# Shaping a nanobody against a YlxR domain-containing protein

A methionine near the C terminus stood out at this site on a YlxR domain-containing protein from Microbacteriaceae. Its flexible, nonpolar side chain sat at the end of a helix, just ahead of a short polar tail.

Target sequence: MVPVRTCVACRERAARTELLRVVVHEDRLVVDDRAVLPGRGAWVHPTVHCLDRAVTRGFLLRALRVSGKPDISPLENRLKKLMDN

Starting nanobody (VHH): AVQLQASGGGFVQPGGSLRLSCAASGFTFSTYAMGWFRQAPGKEREFVSAITIIFAFTYYADSVKGRFTISRDNSKNTVYLQMNSLRAEDTATYYCAASQGIRVRVAATYAYWGQGTQVTVSS

Modelled complex:
Amino acid sequence: MVPVRTCVACRERAARTELLRVVVHEDRLVVDDRAVLPGRGAWVHPTVHCLDRAVTRGFLLRALRVSGKPDISPLENRLKKLMDN
Amino acid sequence: AVQLQASGGGFVQPGGSLRLSCAASGFTFSTYAMGWFRQAPGKEREFVSAITIIFAFTYYADSVKGRFTISRDNSKNTVYLQMNSLRAEDTATYYCAASQGIRVRVAATYAYWGQGTQVTVSS
Repeated sequence: MVPVRTCVACRERAARTELLRVVVHEDRLVVDDRAVLPGRGAWVHPTVHCLDRAVTRGFLLRALRVSGKPDISPLENRLKKLMDN
Repeated sequence: AVQLQASGGGFVQPGGSLRLSCAASGFTFSTYAMGWFRQAPGKEREFVSAITIIFAFTYYADSVKGRFTISRDNSKNTVYLQMNSLRAEDTATYYCAASQGIRVRVAATYAYWGQGTQVTVSS
């Protein structure tokens, strides 16, 4: 039985292997591909709809309990590369 | 019923320009990545360009970079392909398509396909 997490965008549960983990690390939003970085994580489906909602509707920052404006550039760059297939 | 209606093709001389449009209906346009593919006689279908919603990422085949520009207008459920500096090798039927997946260059990830519009570049 693999751990289950809830997608912050659509609120549906999925095996954590089906989701991306995003964390705040040194005031930056990063994708934690191996789920090894410390701290609170936010989980999101790797689909255009869920990723769009998570970023544009503020679901990502709310789930991470961040009150500031962390640098989104690492997340943006990782997503652009991830979709380039 | 889902429809993707491509238009704007035609006959043009080398060096010319065309703008393709693809009007979508029957699905929630704003939740899909949109792509353009093309197929010339005797060749396999190939990726041309794609556009996402988030961050407005755009992707291009190497053969069209710097000459083609993809864009979308969510208020009109329409994706566009501006084609400049056209060459004979751009001659093909151009298809628009919609995908929920993130692998935007892979034709198999696209769930909906238009009927295509013909582009012919000849002297």

Every structure and binding outcome here was predicted by a model, and nothing was measured in the lab. Numbering runs sequentially along each chain and follows no antibody scheme.

That methionine, target M83, lay against binder F57 and Y59 in CDR2 and I102 in CDR3. CDR2 also reached target L51, D52 and V55, while CDR3 ran along the target's tail, D84 and N85. A script chose the changes and applied each set to the running best, and only a superior variant was carried forward.

## I53R/R103E

Binder I53 in CDR2 rested against target D52, and R103 in CDR3 against target N85. The variant was far inferior to the starting design by the score. It could not be placed reliably, leaving no contacts to interpret, though a glutamate near the target's acidic tail may have been repelled.

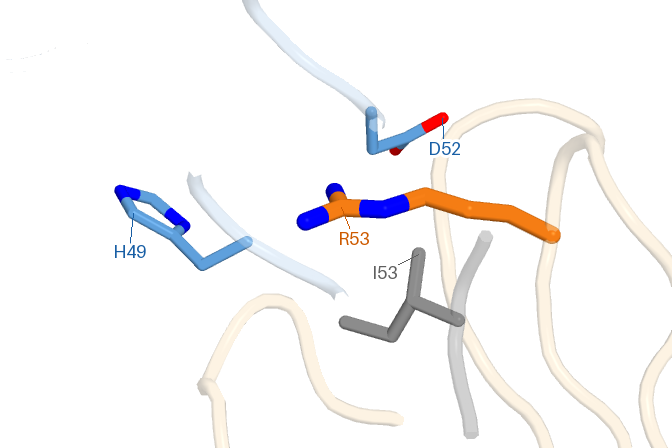
I53R is shown near target H49 and D52, with the old side chain gray, the new one orange and target residues blue. Only one of the repeated predictions is pictured each time, with dashes for its possible hydrogen bonds; the discussion ignores those that don't recur across predictions.

## T58W/S99F

Binder T58 in CDR2 only grazed target K80, as S99 in CDR3 did target V48. By the score, this pair was inferior. Neither new ring found substantial contact, although binder G101 gained a backbone hydrogen bond with target V48. The added bulk may have strained the loops.

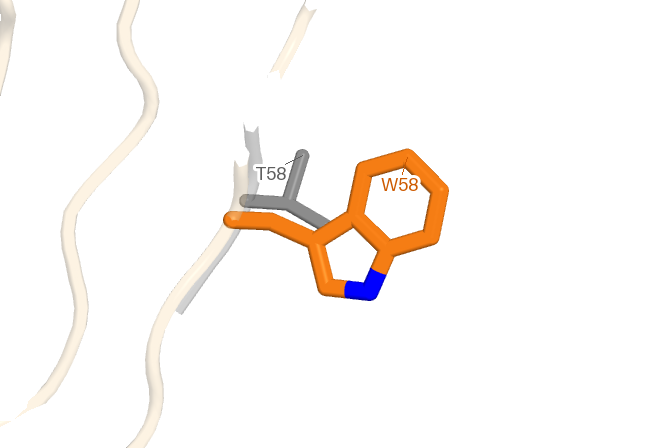
T58W is shown with no target residue close enough to draw.

## F57E/Y59K

Binder F57 lay across target E76, L79, K80 and M83. Binder Y59 touched target K80, M83 and D84 and hydrogen-bonded to the K80 backbone. The variant came out about level and was not kept. E57 formed a salt bridge with target K80, K59 formed one with target D84, and both still touched M83. Matching charges probably made up for lost aromatic packing.

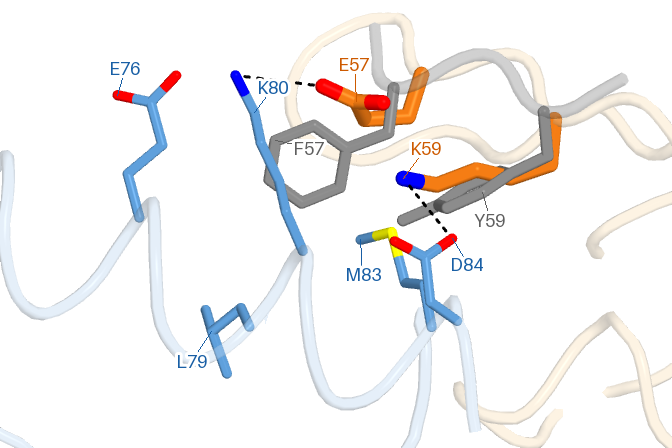
Y59K and F57E are shown with target E76, L79, K80, M83 and D84.

## A33V/Y59D

Binder A33 in CDR1 brushed target V48, while Y59 sat against target K80, M83 and D84. The score put this variant far below the running best, and no dependable complex emerged. Aspartate beside target D84 plausibly added repulsion while removing the ring, though A33V may also have contributed.

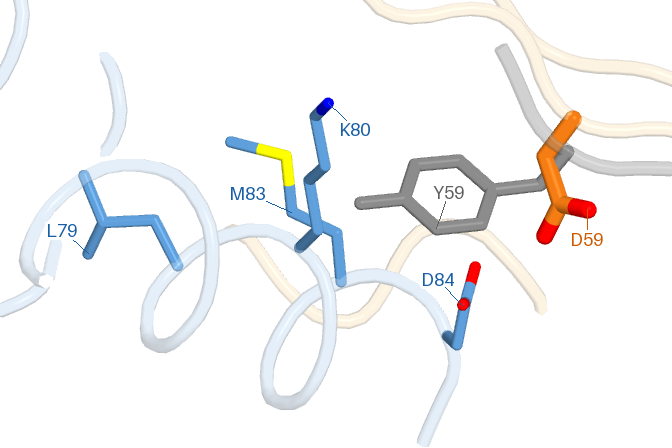
Y59D is shown with target L79, K80, M83 and D84.

## I53G/I102S/A111Q

Binder I53 touched target D52, and I102 nestled among target P46, T47, L82 and M83. A111 in CDR3 had no lasting contact. The result was far inferior by the score. G53 and S102 hardly reached the target, and binder I54 slipped off target L51 and V55. New backbone hydrogen bonds elsewhere apparently could not replace the nonpolar packing.

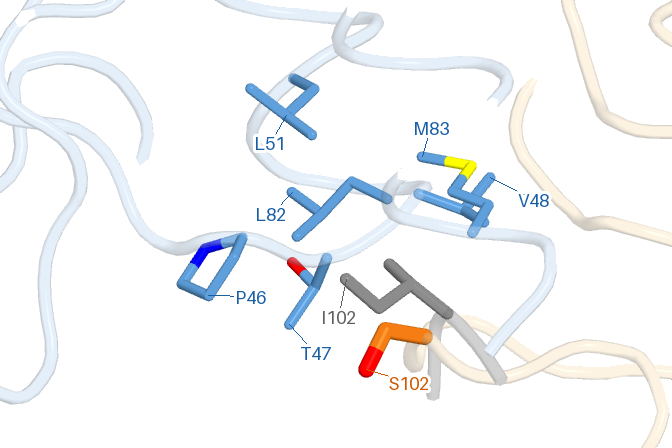
I102S is shown among target P46, T47, V48, L51, L82 and M83.

## Q100N/I102L

In CDR3, Q100 skimmed target T47 and V48, while I102 spanned the gap from target P46 and T47 to L82 and M83. This variant was superior by the score and became the running best. N100 hydrogen-bonded to the backbone of target V48 and H49, and L102 traded target L82 for V48 and L51. The shorter amide may have anchored the loop, but neither change was tested alone.

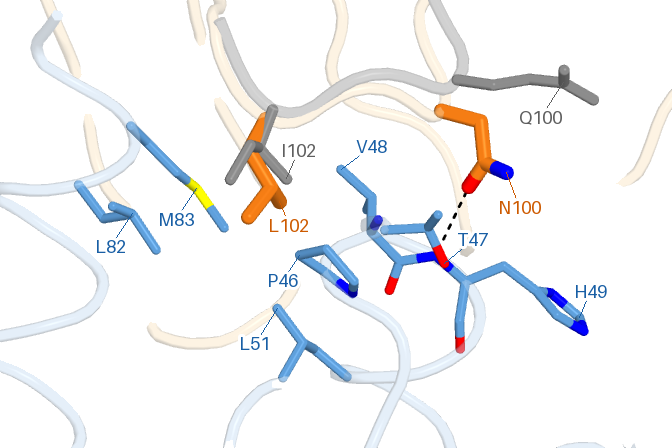
I102L and Q100N are shown with target residues including V48, H49, L51 and M83.

## F57I/Y59F

Binder F57 covered the target helix from E76 to M83, and Y59 hydrogen-bonded to the target K80 backbone. The pair proved far inferior by the score. I57 reached only K80, while F59 kept its packing but, lacking the hydroxyl, lost the hydrogen bond. Staying hydrophobic was apparently not enough here.

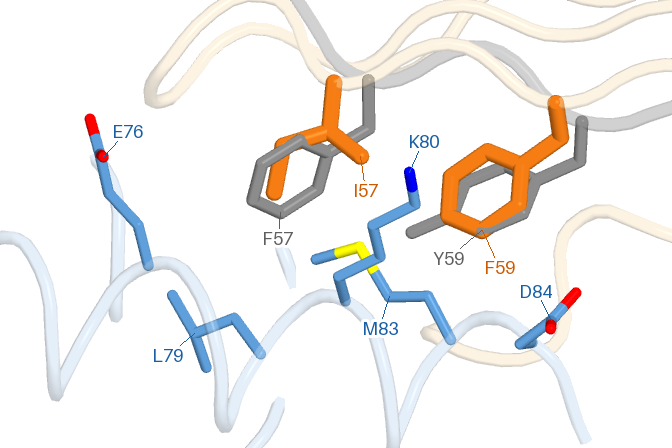
Y59F and F57I are shown against target E76, L79, K80, M83 and D84.

## V104F/R105Y

In CDR3, V104 paired its backbone with target M83, and R105 touched target N85 and made a salt bridge with D84. By the score this variant was far inferior, and its position on the target was uncertain. Tyrosine cannot supply arginine's charge, and the rings may have crowded the tail.

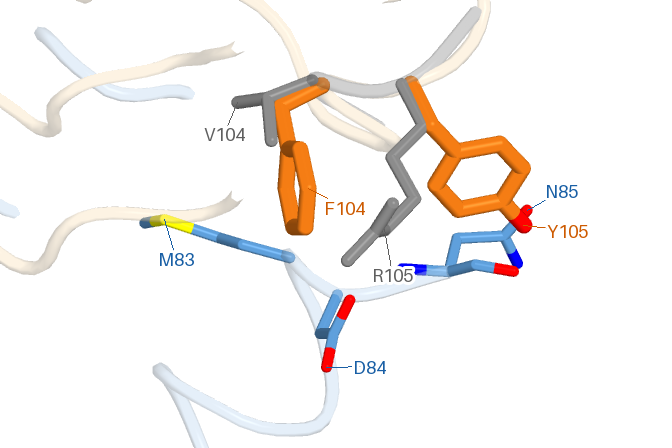
R105Y and V104F are laid onto the earlier design's pose beside target M83, D84 and N85.

## T31S/T52V/I53K

T31 in CDR1 lightly touched target V48, H49 and D52. In CDR2, T52 leaned on target M83, and I53 by now only grazed target D52. Superior by the score, this variant took over as the running best. S31 hydrogen-bonded to H49, V52 stayed against M83, and K53 formed a salt bridge with D52. Backbone hydrogen bonds also appeared from binder T58 to target K80 and binder V104 to target N85. Better polar pairing probably helped, though the credit belongs to the whole set.

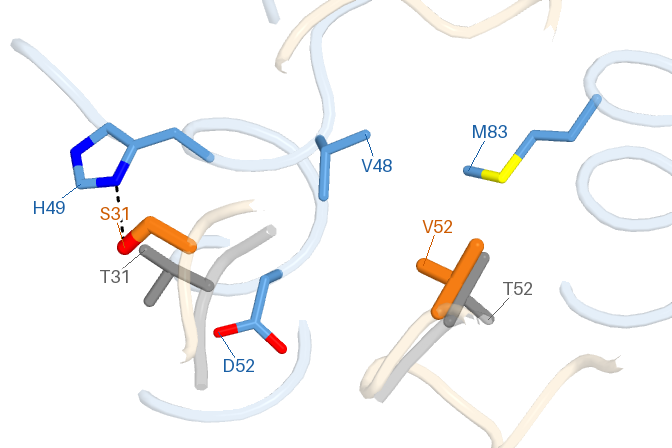
T31S and T52V are shown with target V48, H49, D52 and M83.

## K53S/F55H/V104F

Binder K53 paired with target D52, F55 in CDR2 lay on target V55, I72 and E76, and V104 bonded to the backbone of target M83 and N85. The combination was far inferior by the score. The salt bridge vanished, H55 kept only E76, now with a hydrogen bond, and F104 touched the tail without backbone pairing. Any of these losses could have mattered.

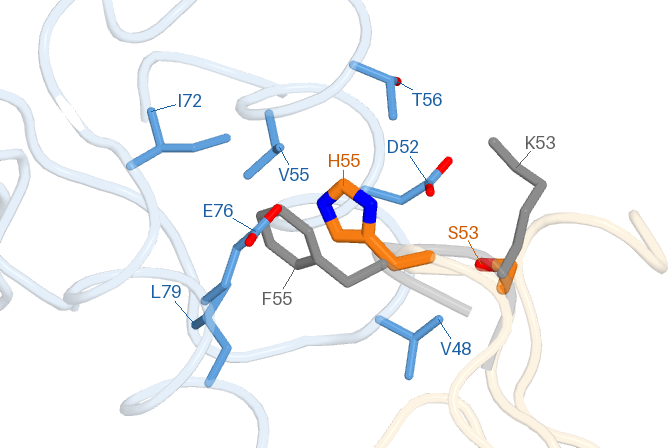
F55H and K53S are shown with target residues including D52, V55, I72 and E76.

## S31K/F57Y/R103P

Binder S31 hydrogen-bonded to target H49, F57 covered the helix around target L79, and R103 touched target N85. This set was also far inferior by the score. Y57 gained a hydrogen bond to the target E76 backbone, but those from binder positions 31 and 58 disappeared. P103 still touched N85, although proline may have restricted the loop.

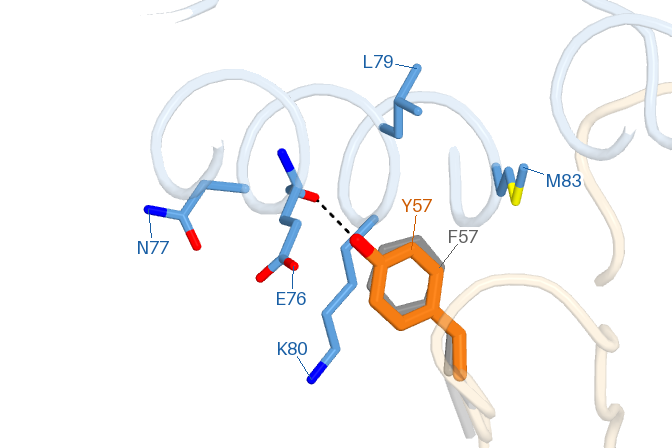
F57Y is shown with target E76, N77, L79, K80 and M83.

## F57N/T58W

Binder F57 contacted target E76, L79, K80 and M83, while the backbone of T58 bonded to that same K80. The score marked the variant as far inferior. N57 retained only K80, W58 made no stable contact, and binder Y59 let go of K80. A small neutral amide probably offered neither the ring's coverage nor a compensating charge.

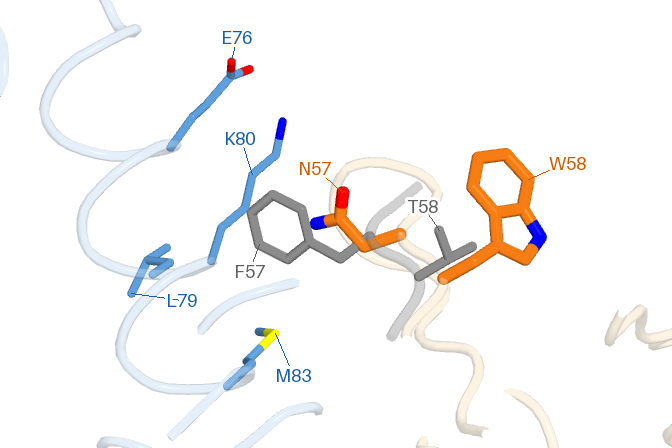
F57N and T58W are shown near target E76, L79, K80 and M83.

## I54K/R105Q

I54 in CDR2 sat on target L51, D52 and V55, and binder R105 held target D84 and N85. The variant was far inferior by the score, with no trustworthy placement. Possible causes were a charge pushed against a largely nonpolar patch and the removal of D84's salt-bridge partner.

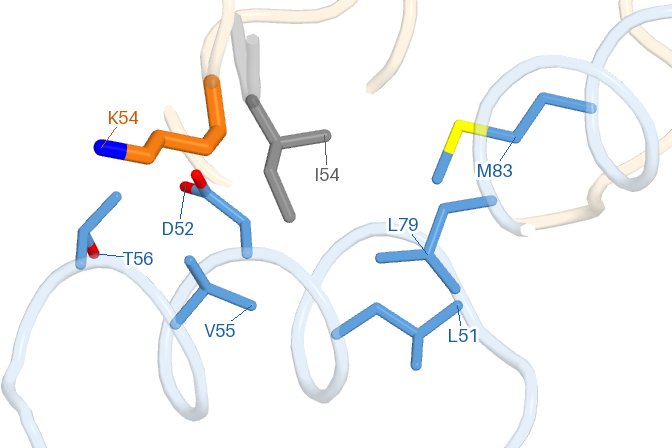
I54K is shown with target residues including L51, D52 and V55.

## F55N/Y59D/L102A

Binder F55 touched target V55, I72 and E76, Y59 lay over target K80, M83 and D84, and L102 filled the space between target P46, L51 and M83. By the score, the outcome was far inferior. The model settled on no clear arrangement, plausibly because so much packing surface was removed at once.

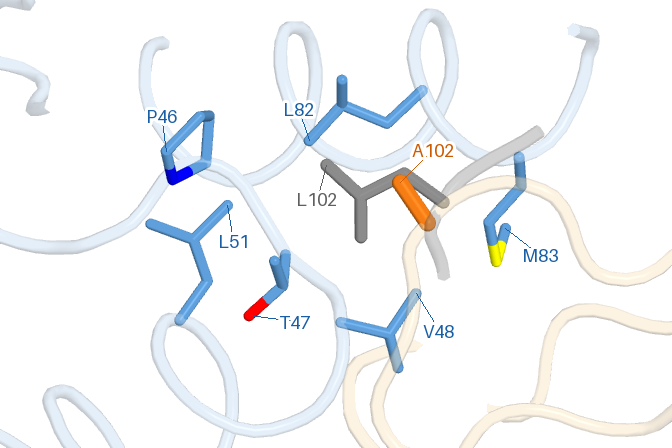
L102A is shown among target P46, T47, V48, L51, L82 and M83.

## F55W/F57W/L102G

Binder F55 and F57 flanked target E76, while L102 touched target P46, T47, V48, L51 and M83. This variant was far inferior to the running best by the score. The tryptophans preserved the old rings' contacts, but G102 made only glancing contact and binder S31 lost target H49. Emptying position 102 was the likeliest cause, although the larger rings may have shared the blame.

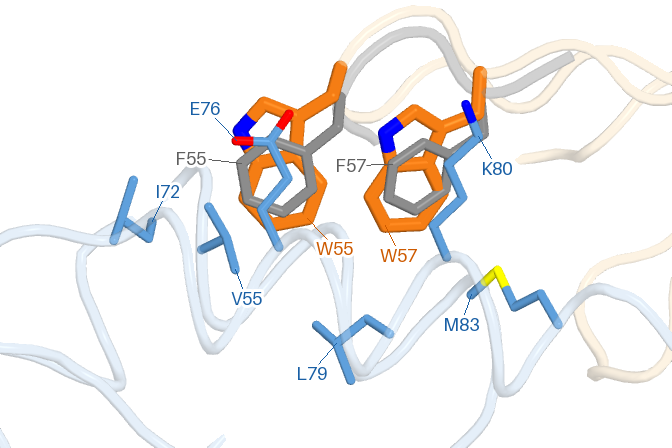
F57W and F55W are shown with target V55, I72, E76, L79, K80 and M83.

## I54L/L102I

Binder I54 rested on target L51, D52 and V55, and L102 also reached L51 from its place beside target V48 and M83. The pair was superior by the score and was carried forward. L54 kept the same partners, while the restored I102 gave up L51. The contacts did not explain the gain, which may reflect a subtler fit from different branching.

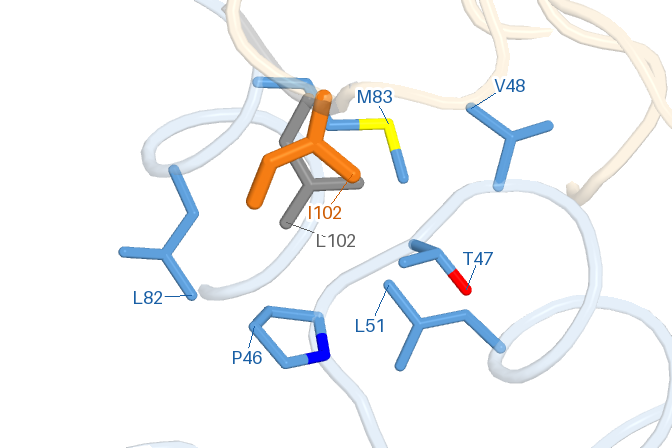
L102I is shown with target P46, T47, V48, L51, L82 and M83.

## F57L/I102L

Binder F57 still spanned target E76, L79, K80 and M83, and I102 touched target P46, T47, V48 and M83. The variant came out inferior by the score. L102 added target L51 and L82, but L57 reached only K80, and binder T58 lost its hydrogen bond. Since leucine had served at 102 before, losing the ring was the likelier problem.

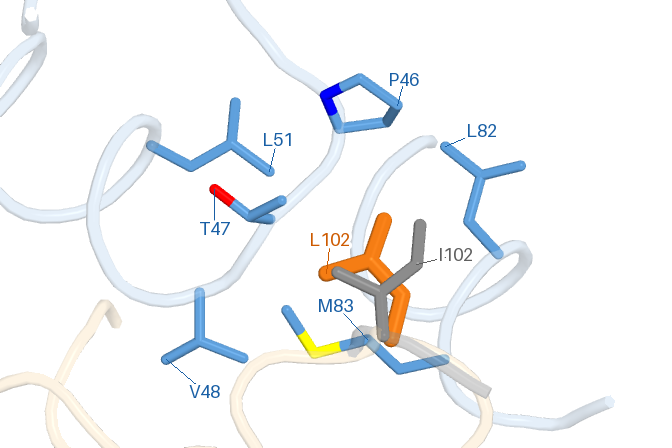
I102L is shown among target P46, T47, V48, L51, L82 and M83.

## N100Q/I102L/V104L

Binder N100 bonded to the backbone of target V48 and H49, I102 sat between target P46 and M83, and V104 paired with target M83 and N85. The score was essentially unchanged, so the running best stood. Those hydrogen bonds survived, while Q100, L102 and L104 added packing against target H49, L51 and M83, respectively. These positions seemed to tolerate similar side chains without rewarding the extra contact.

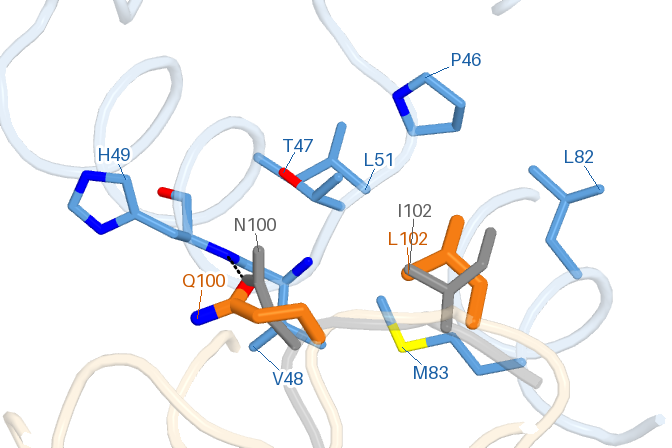
I102L and N100Q are shown with target residues including V48, H49, L51 and M83.

## I102T/V104I

Binder I102 contacted target P46, T47, V48 and M83, and V104 held the backbone of target M83 and N85. The variant roughly tied by the score and was not adopted. T102 touched target T47, L82 and M83, while I104 kept the backbone pairing and added packing against M83. Branched like isoleucine, threonine may have filled enough of the space.

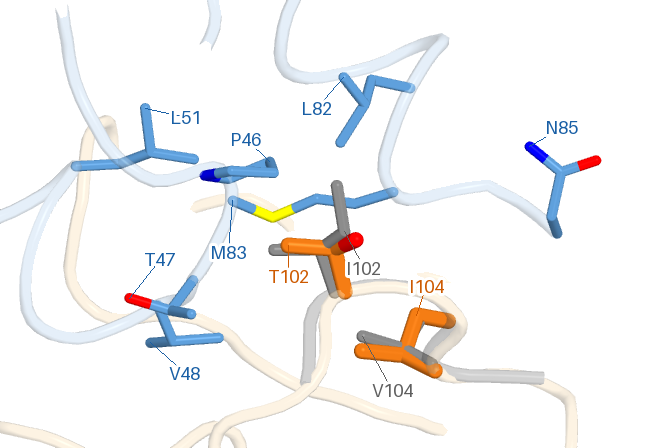
I102T and V104I are shown with target residues including T47, L82, M83 and N85.

## The final design: T31S/T52V/I53K/I54L/Q100N

The best design overall came from the I54L/L102I variant, which inherited Q100N and T31S/T52V/I53K and returned position 102 to isoleucine. It was far superior to the start by the score, and its interface was predicted with confidence.

Final sequence: AVQLQASGGGFVQPGGSLRLSCAASGFTFSSYAMGWFRQAPGKEREFVSAIVKLFAFTYYADSVKGRFTISRDNSKNTVYLQMNSLRAEDTATYYCAASNGIRVRVAATYAYWGQGTQVTVSS

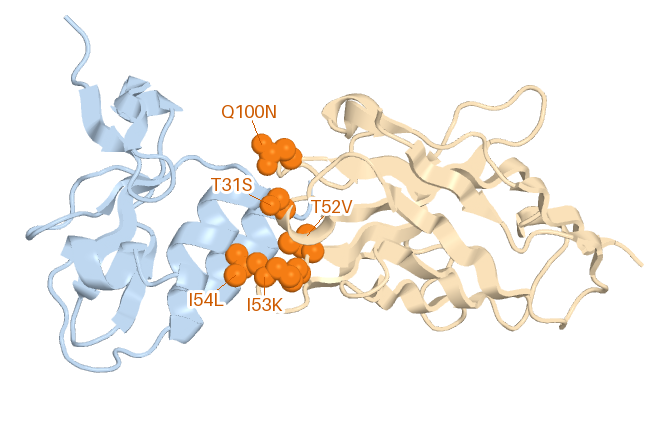
The whole final complex is shown with the target pale blue, the binder pale orange and side chains that differ from the start as orange spheres.

## What this target wants from a binder

Because changes always came in groups, preferences at single positions are inferences. In CDR2, the predictions favored an aliphatic residue at 54 against target L51 and V55, phenylalanines at 55 and 57 across the target helices, and tyrosine at 59 bonding to the target K80 backbone. The charge-matched F57E/Y59K pair was a comparable alternative in the starting design. Around this core, they favored binder S31, V52 and K53 together, facing target H49, M83 and D52, respectively.

In CDR3, the predictions favored an amide at 100 beside the backbone of target V48 and H49, and isoleucine or leucine at 102, with threonine tolerated alongside V104I. Along the target's tail, they favored an aliphatic residue at 104 that preserved backbone pairing, and arginine at 105 opposite target D84.

Predicted binding suffered in variants that cut binder 102 down to serine, alanine or glycine, replaced F57 with a neutral nonaromatic residue, or removed R105. The same went for variants carrying lysine at 54, a polar residue at 55, aspartate at 59, or a large ring at 58 or 104, so the predictions favor avoiding these choices.